Reading a minibinder interface on a DUF2283 protein

The surface we are looking at is a patch of beta strands and neighboring loops on a bacterial DUF2283 domain-containing protein. The strands present a tyrosine and several aliphatic side chains among charged and polar ones, while the loops add a threonine, a valine and a pair of acidic residues. A helical minibinder of 74 residues covers this patch.

Here is the target: MKLKYDSTVDALYISFKKGPTQVTTVRFTEDVAIDLGPKEDIVGIEILSASEHLDFLKKKPTVHLENLKAV

And here is the starting binder: SLSDETIIIIVERILKKGKGPQIALGFLLRYYGDYSEREAIERARSLFRRERERKGSPEVDEIIDFMERKLREL

In silico complex, binder last:
Amino acid sequence: MKLKYDSTVDALYISFKKGPTQVTTVRFTEDVAIDLGPKEDIVGIEILSASEHLDFLKKKPTVHLENLKAV
Amino acid sequence: SLSDETIIIIVERILKKGKGPQIALGFLLRYYGDYSEREAIERARSLFRRERERKGSPEVDEIIDFMERKLREL
């Protein structure tokens, strides 16, 4: 899982899969969309105006990982 | 990576806010950063020419015209 933020356009991309893949983009709001692969697997999440929606981007961003294990 | 739809939305927002086509092109060049400058502009122009066919707008026309001018400078 990879988070990429472009501060010049205030866009955040959350990637769950590596490499290029064909995606179908489903727009939830004008600022939020989900990218689905051919089997409707989640490839990524697009967040525009990310600093308006996500407070952690306004200071030193941190990510906490809890109880992550293979199932 | 960002979808074509989202790239278009970002560029249109930049231009509607009056930030100018140089800023919009800067974003496109960073997004297509694995390509040479000429190839990146050609890919972005193709995308916006298709958007012009789908739904024309002053913003789409503006960035296409700007990219075409930049290609003449290369």
């Amino acid at each position: 899982m990879k988070l990429k933020y472009d501060s010049t356009v205030d866009a955040l991309y959350i990637s769950f899969k590596k490499g290029p893949t064909q995606v179908t983009t489903v727009r939830f709001t004008e600022d939020v969309a989900i990218d689905l692969g051919p089997k409707e697997d989640i490839v990524g999440i697009e967040i525009l105006s990310a600093s308006e929606h996500l407070d952690f981007l306004k200071k030193k961003p941190t990510v906490h990982l809890e109880n992550l294990k293979a199932v | 990576s960002l979808s074509d739809e989202t790239i278009i939305i970002i560029v249109e927002r930049i231009l509607k806010k009056g930030k100018g086509p140089q800023i919009a092109l800067g974003f496109l060049l960073r997004y297509y950063g694995d390509y040479s400058e000429r190839e990146a502009i050609e890919r972005a122009r193709s995308l916006f020419r298709r958007e012009r066919e789908r739904k024309g707008s002053p913003e789409v026309d503006e960035i296409i015209d700007f990219m075409e001018r930049k290609l003449r400078e290369l």

All the structures are computed rather than measured, so read every effect on binding as a prediction.

The binder meets the target with its N-terminal loop and its first two helices. Each candidate carries one edit and is compared with the parent sequence, meaning the best design up to that point.

We begin with I10V, in the binder's first helix, where the isoleucine rests against target V9 and L48. Predicted binding is essentially unchanged, and the parent sequence stays. Valine reaches the same two residues, and binder I9 picks up a contact with target R27. This hydrophobic spot seems able to spare one methyl group.

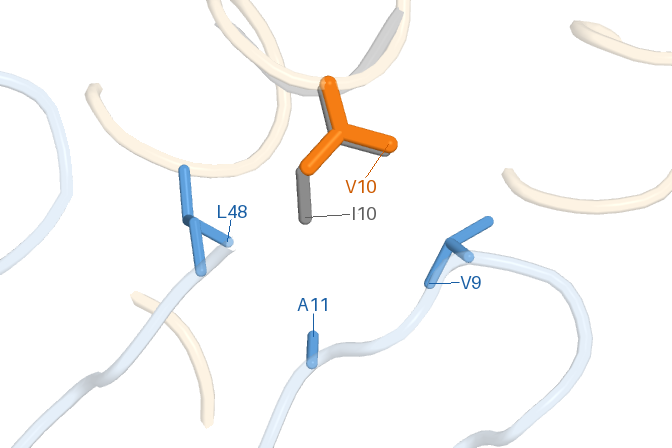
I10V is shown near target V9, A11 and L48, with the old side chain in gray, the new one in orange and target residues in blue. Throughout, dashed lines are the polar contacts of just the one model drawn; the discussion ignores those that don't recur across predictions.

One turn along the helix, R13K replaces an arginine that forms salt bridges with target E30 and D31. The candidate comes out behind in the prediction, so arginine is kept. The lysine has no reliably modeled position. Since the charge is the same, the likely difference is arginine's longer reach and its broad guanidinium group, which can donate several hydrogen bonds at once.

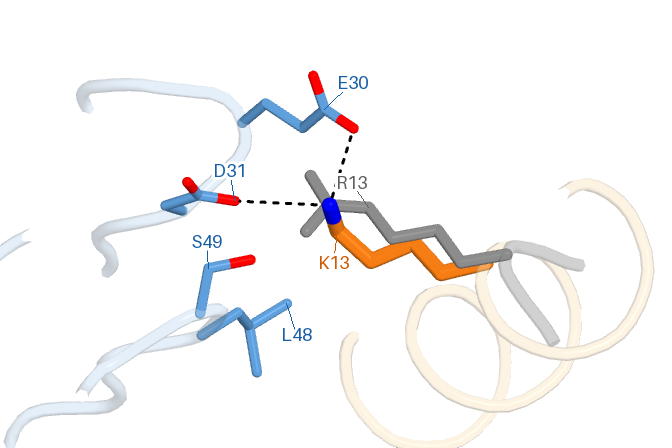
R13K is shown with target E30, D31, L48 and S49.

At the binder's N terminus, S1M changes a serine whose backbone hydrogen-bonds to target Y13. The prediction is about level, and serine remains. Methionine makes the same bond, as we might expect of an interaction that belongs to the main chain.

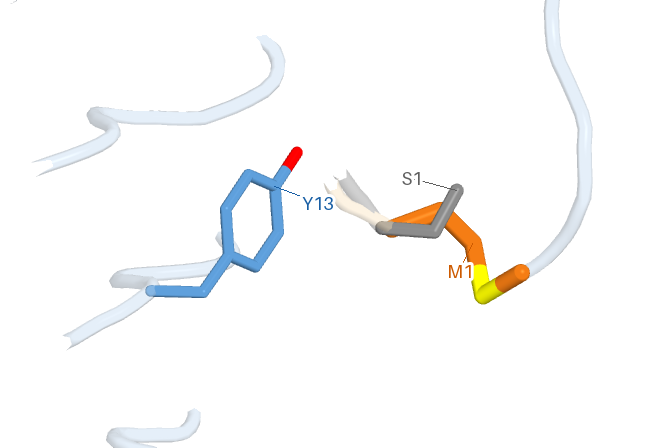
S1M appears beside target Y13.

Next door in the same loop, L2F alters a leucine lying against target Y13 and E46. This edit is predicted to stabilize the complex, and it enters the parent sequence. Phenylalanine keeps both contacts and extends to target A11 and L12, so the larger, flat ring probably helps by covering more of the strand surface. Elsewhere, binder R13 gains a hydrogen bond to the backbone of target E30, and binder R30 loses one to target T8.

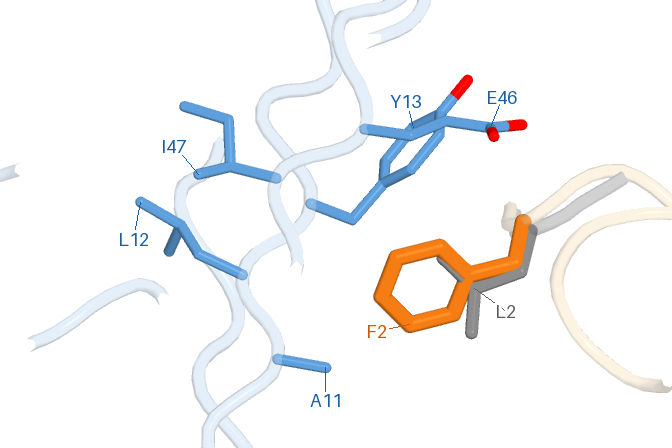
L2F is drawn among target A11, L12, Y13, E46 and I47.

F2V then puts valine in place of that ring, which spans target A11, L12, Y13 and E46. Predicted binding is far weaker, and phenylalanine stays. Valine touches only Y13 and E46. Several polar contacts rearrange, including new hydrogen bonds from binder S3 to target T25 and from binder R30 to target T8, without making up the difference. A short, branched side chain apparently leaves too much of the patch uncovered.

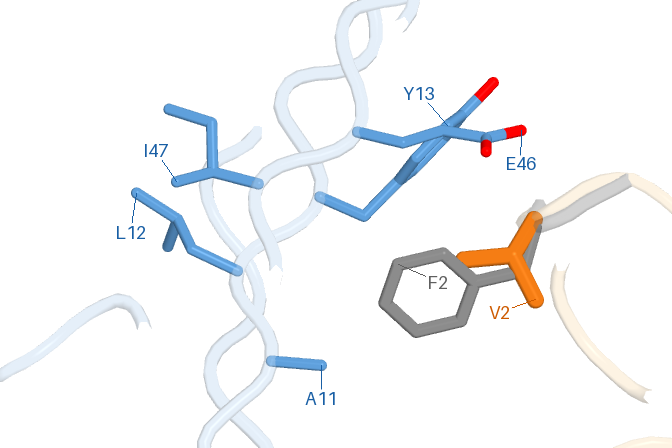
F2V is drawn among target A11, L12, Y13, E46 and I47.

In the second helix, Y31V replaces a tyrosine that has no consistent contact with the target. The candidate comes out ahead in the prediction and becomes the parent sequence. Valine has no consistent contact either, while binder R13 loses its bond to the target E30 backbone and binder R30 no longer rests on target T8. The contacts do not explain this gain. An effect on the binder's own packing is possible, but that is conjecture.

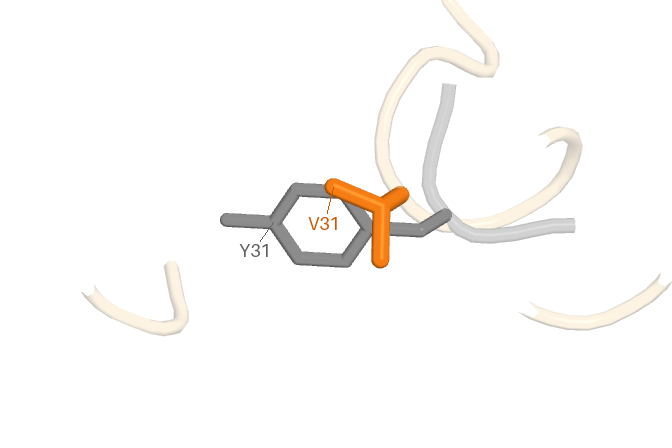
Y31V is shown with no target residue close enough to draw.

With L2F and Y31V in place, we return to S1M, where the serine still bonds to target Y13 through its backbone. Predicted binding hardly moves, and the edit is left out. The bond again survives, suggesting that the side chain matters little in either background.

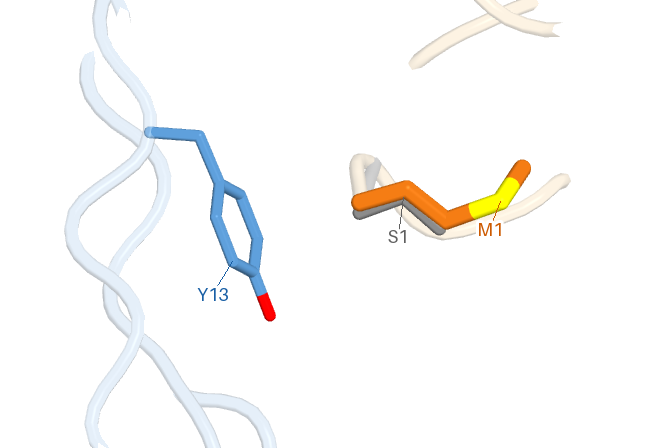
S1M is shown next to target Y13.

Back in the first helix, I14T changes an isoleucine that leans on target V9. Predicted binding is stronger, and threonine is carried forward. It only grazes V9, but three hydrogen bonds appear elsewhere: binder R13 to the backbone of target E30, binder K19 to the backbone of target T8, and binder R30 to T8 as well. One reading is that less bulk here lets the binder settle more comfortably against the target's loops.

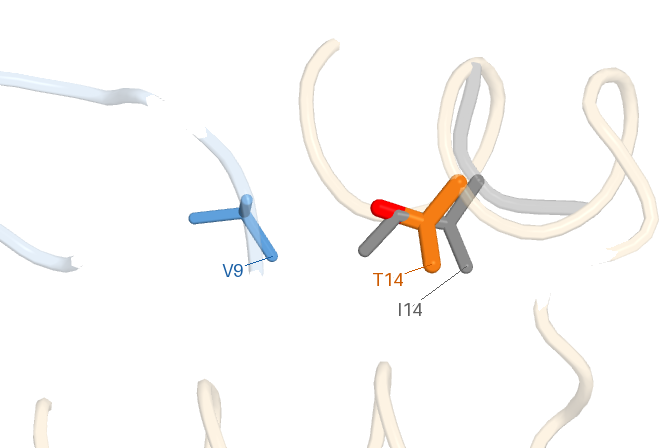
I14T appears beside target V9.

F2Y adds a hydroxyl to the binder ring that covers target A11, L12, Y13 and E46. The two designs are roughly tied in the prediction, so F2 remains. Tyrosine preserves that packing and adds hydrogen bonds to the target backbone at A11, L12 and Y13. Those bonds may only repay the cost of taking polar groups out of water, leaving the ring as the useful part.

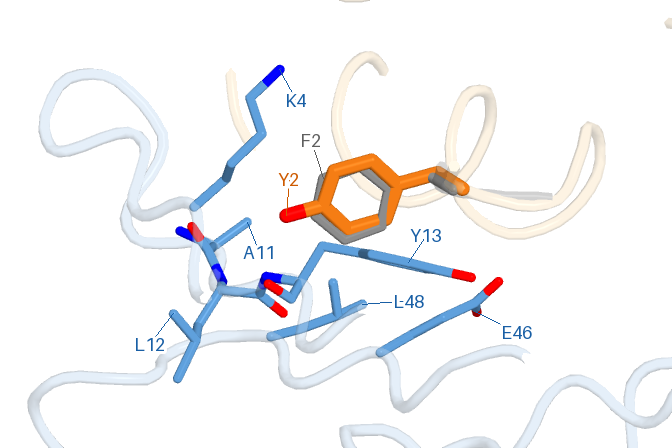
F2Y is shown with target K4, A11, L12, Y13, E46 and L48.

I9Y brings a tyrosine into the first helix, where isoleucine sits against target L48. The edit is predicted to destabilize the complex severely and is dropped. Tyrosine contacts both L48 and target R27, but binder E5 loses its salt bridge to R27. Binder R13 also trades its bond to the target E30 backbone for one to target S49. The bulky ring plausibly crowds a region of closely arranged polar groups, so touching more of the target need not help.

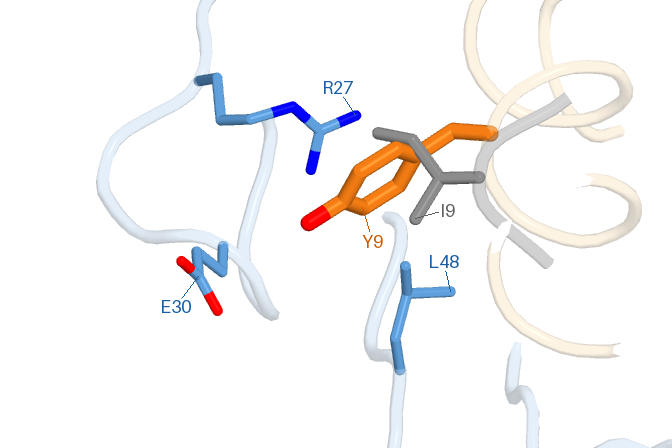
I9Y is drawn with target R27, E30 and L48.

In the second helix, I23L moves the branch point of a side chain that just brushes target T8 and V9. Predicted binding is much the same, and the parent sequence stands. Leucine makes firmer contact with T8, while binder K19 loses its bond to that residue's backbone. These changes may offset each other, or both may be minor.

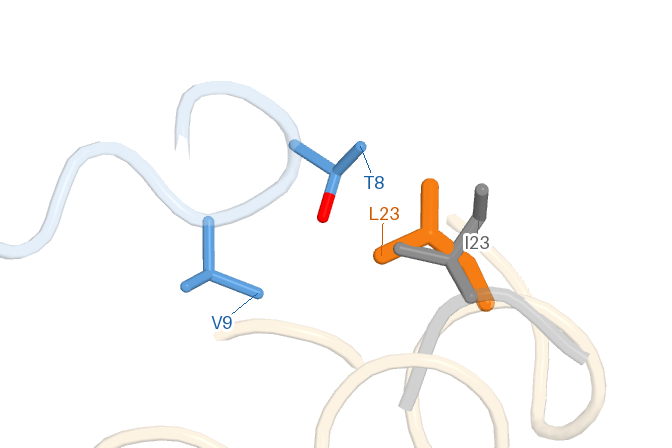
I23L appears near target T8 and V9.

T14V swaps a hydroxyl for a methyl on the binder threonine that grazes target V9. The candidate comes out about even in the prediction, and threonine is retained. Valine restores packing against V9, and the bond from binder K19 to target T8 disappears. Because valine and threonine are similar in size, the earlier gain over isoleucine probably reflects reduced bulk more than polarity, and the K19 bond looks dispensable.

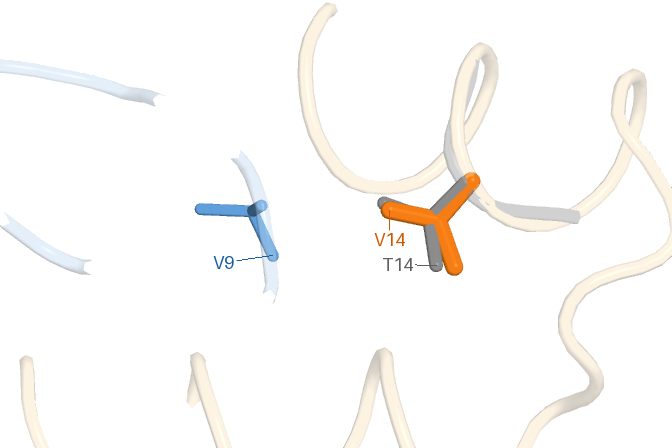
T14V is shown beside target V9.

R13A shortens the first-helix arginine, which now bonds to the backbone of target E30 and pairs with target D31. This candidate falls far behind in the prediction, so R13 stays. Alanine makes no lasting contact with the target. Together with the lysine result, this suggests that the acidic loop needs both the charge and the hydrogen-bonding geometry of arginine.

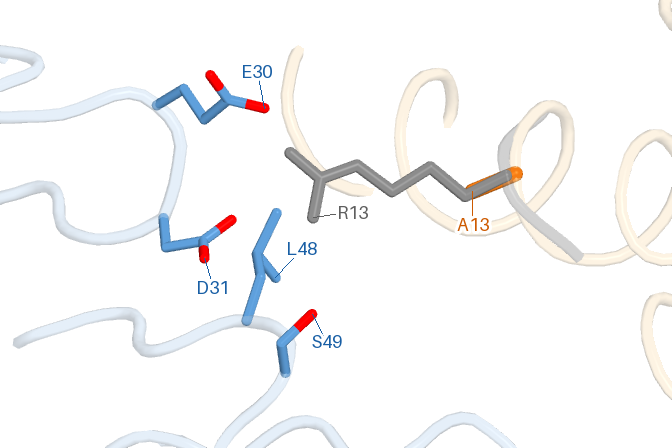
R13A is drawn with target E30, D31, L48 and S49.

In the N-terminal loop, F2N substitutes an amide for the ring lying across target A11, L12, Y13 and E46. Predicted binding is much weaker, and the parent sequence keeps its phenylalanine. Asparagine hydrogen-bonds to E46, and binder S3 gains a bond to target T25, but the ring's packing is gone. As with valine, added polar contacts seem a poor exchange for covering this surface.

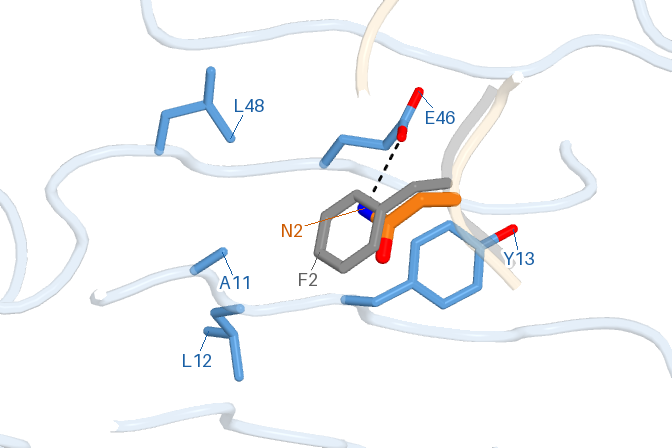
F2N is shown among target A11, L12, Y13, E46 and L48.

Near the start of the first helix, E5D trims a glutamate that forms a salt bridge with target R27. The prediction shows no real change, and glutamate remains. The shorter aspartate holds no regular contact with the target, so this bridge seems to contribute little, perhaps because water competes for both charges. Its loss alone is therefore unlikely to explain the I9Y result.

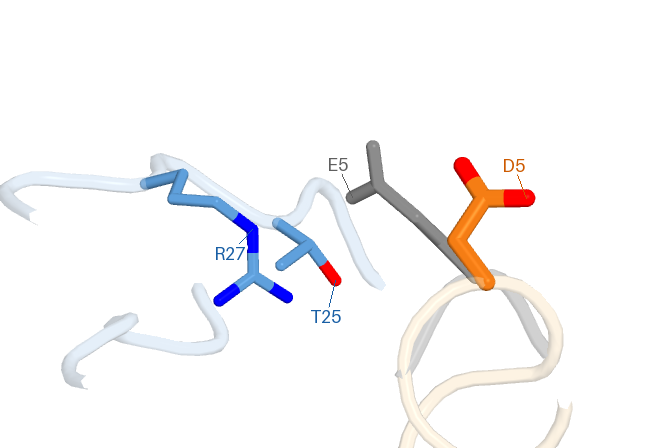
E5D appears with target T25 and R27.

L47M lies in the binder's third helix, at a leucine with no persistent target contact. It is predicted to leave the complex about as stable as before and is not adopted. Methionine does not engage the target either, consistent with a mild hydrophobic exchange away from the interface.

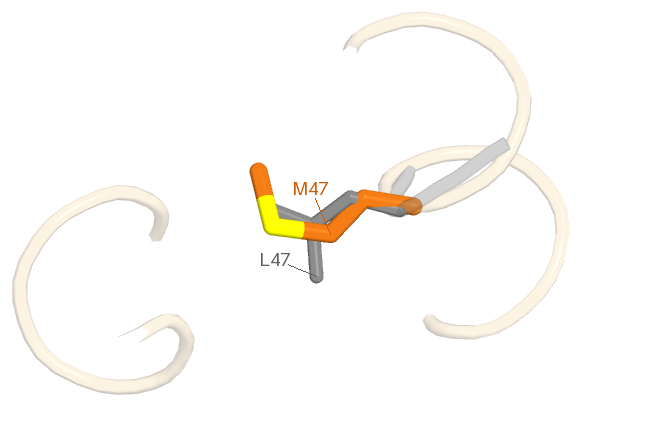
L47M is shown without target residues, as none lies near enough.

In the fourth helix, V60I enlarges a valine that also lacks a regular partner on the target. Predicted binding holds steady, and the parent sequence is unchanged. Isoleucine gains no contact, and the binder presumably accommodates the extra methyl group without disturbing its binding face.

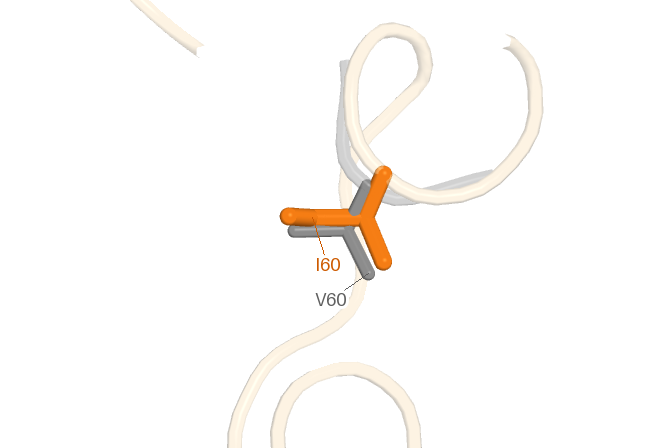
V60I is shown with no target residue within drawing range.

The best design in this series is thus L2F/I14T/Y31V. It comes out far ahead of the starting binder in the prediction, and its interface is modeled with confidence.

Its sequence is: SFSDETIIIIVERTLKKGKGPQIALGFLLRVYGDYSEREAIERARSLFRRERERKGSPEVDEIIDFMERKLREL

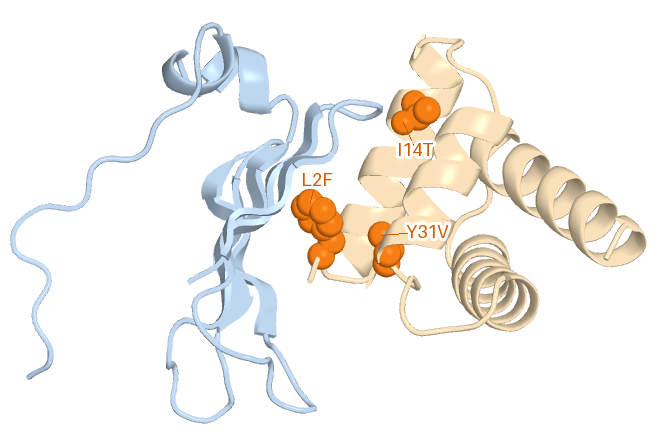
The whole final complex shows the target in pale blue and the binder in pale orange, with side chains that differ from the start as orange spheres.

So what does this target want from a binder? The predictions favor an aromatic ring at binder position 2, either phenylalanine or tyrosine, spread over target A11, L12, Y13 and E46. They favor arginine at position 13, facing target E30 and D31. Between these anchors they favor compact aliphatic side chains: isoleucine at 9 against target L48, and isoleucine or valine at 10 against target V9 and L48. Position 14 does best with something the size of threonine or valine, and valine is preferred to tyrosine at 31 for reasons the contacts leave open.

The modeled interface also includes binder S3 and T6 bonding to target E46, binder F27 resting on target V9, and binder R30 pairing with target D6, although no candidate tests these positions. The things to avoid, according to the predictions, are a small side chain at 2, whether polar or hydrophobic, a bulky ring like tyrosine at 9, and giving up arginine at 13, even for lysine.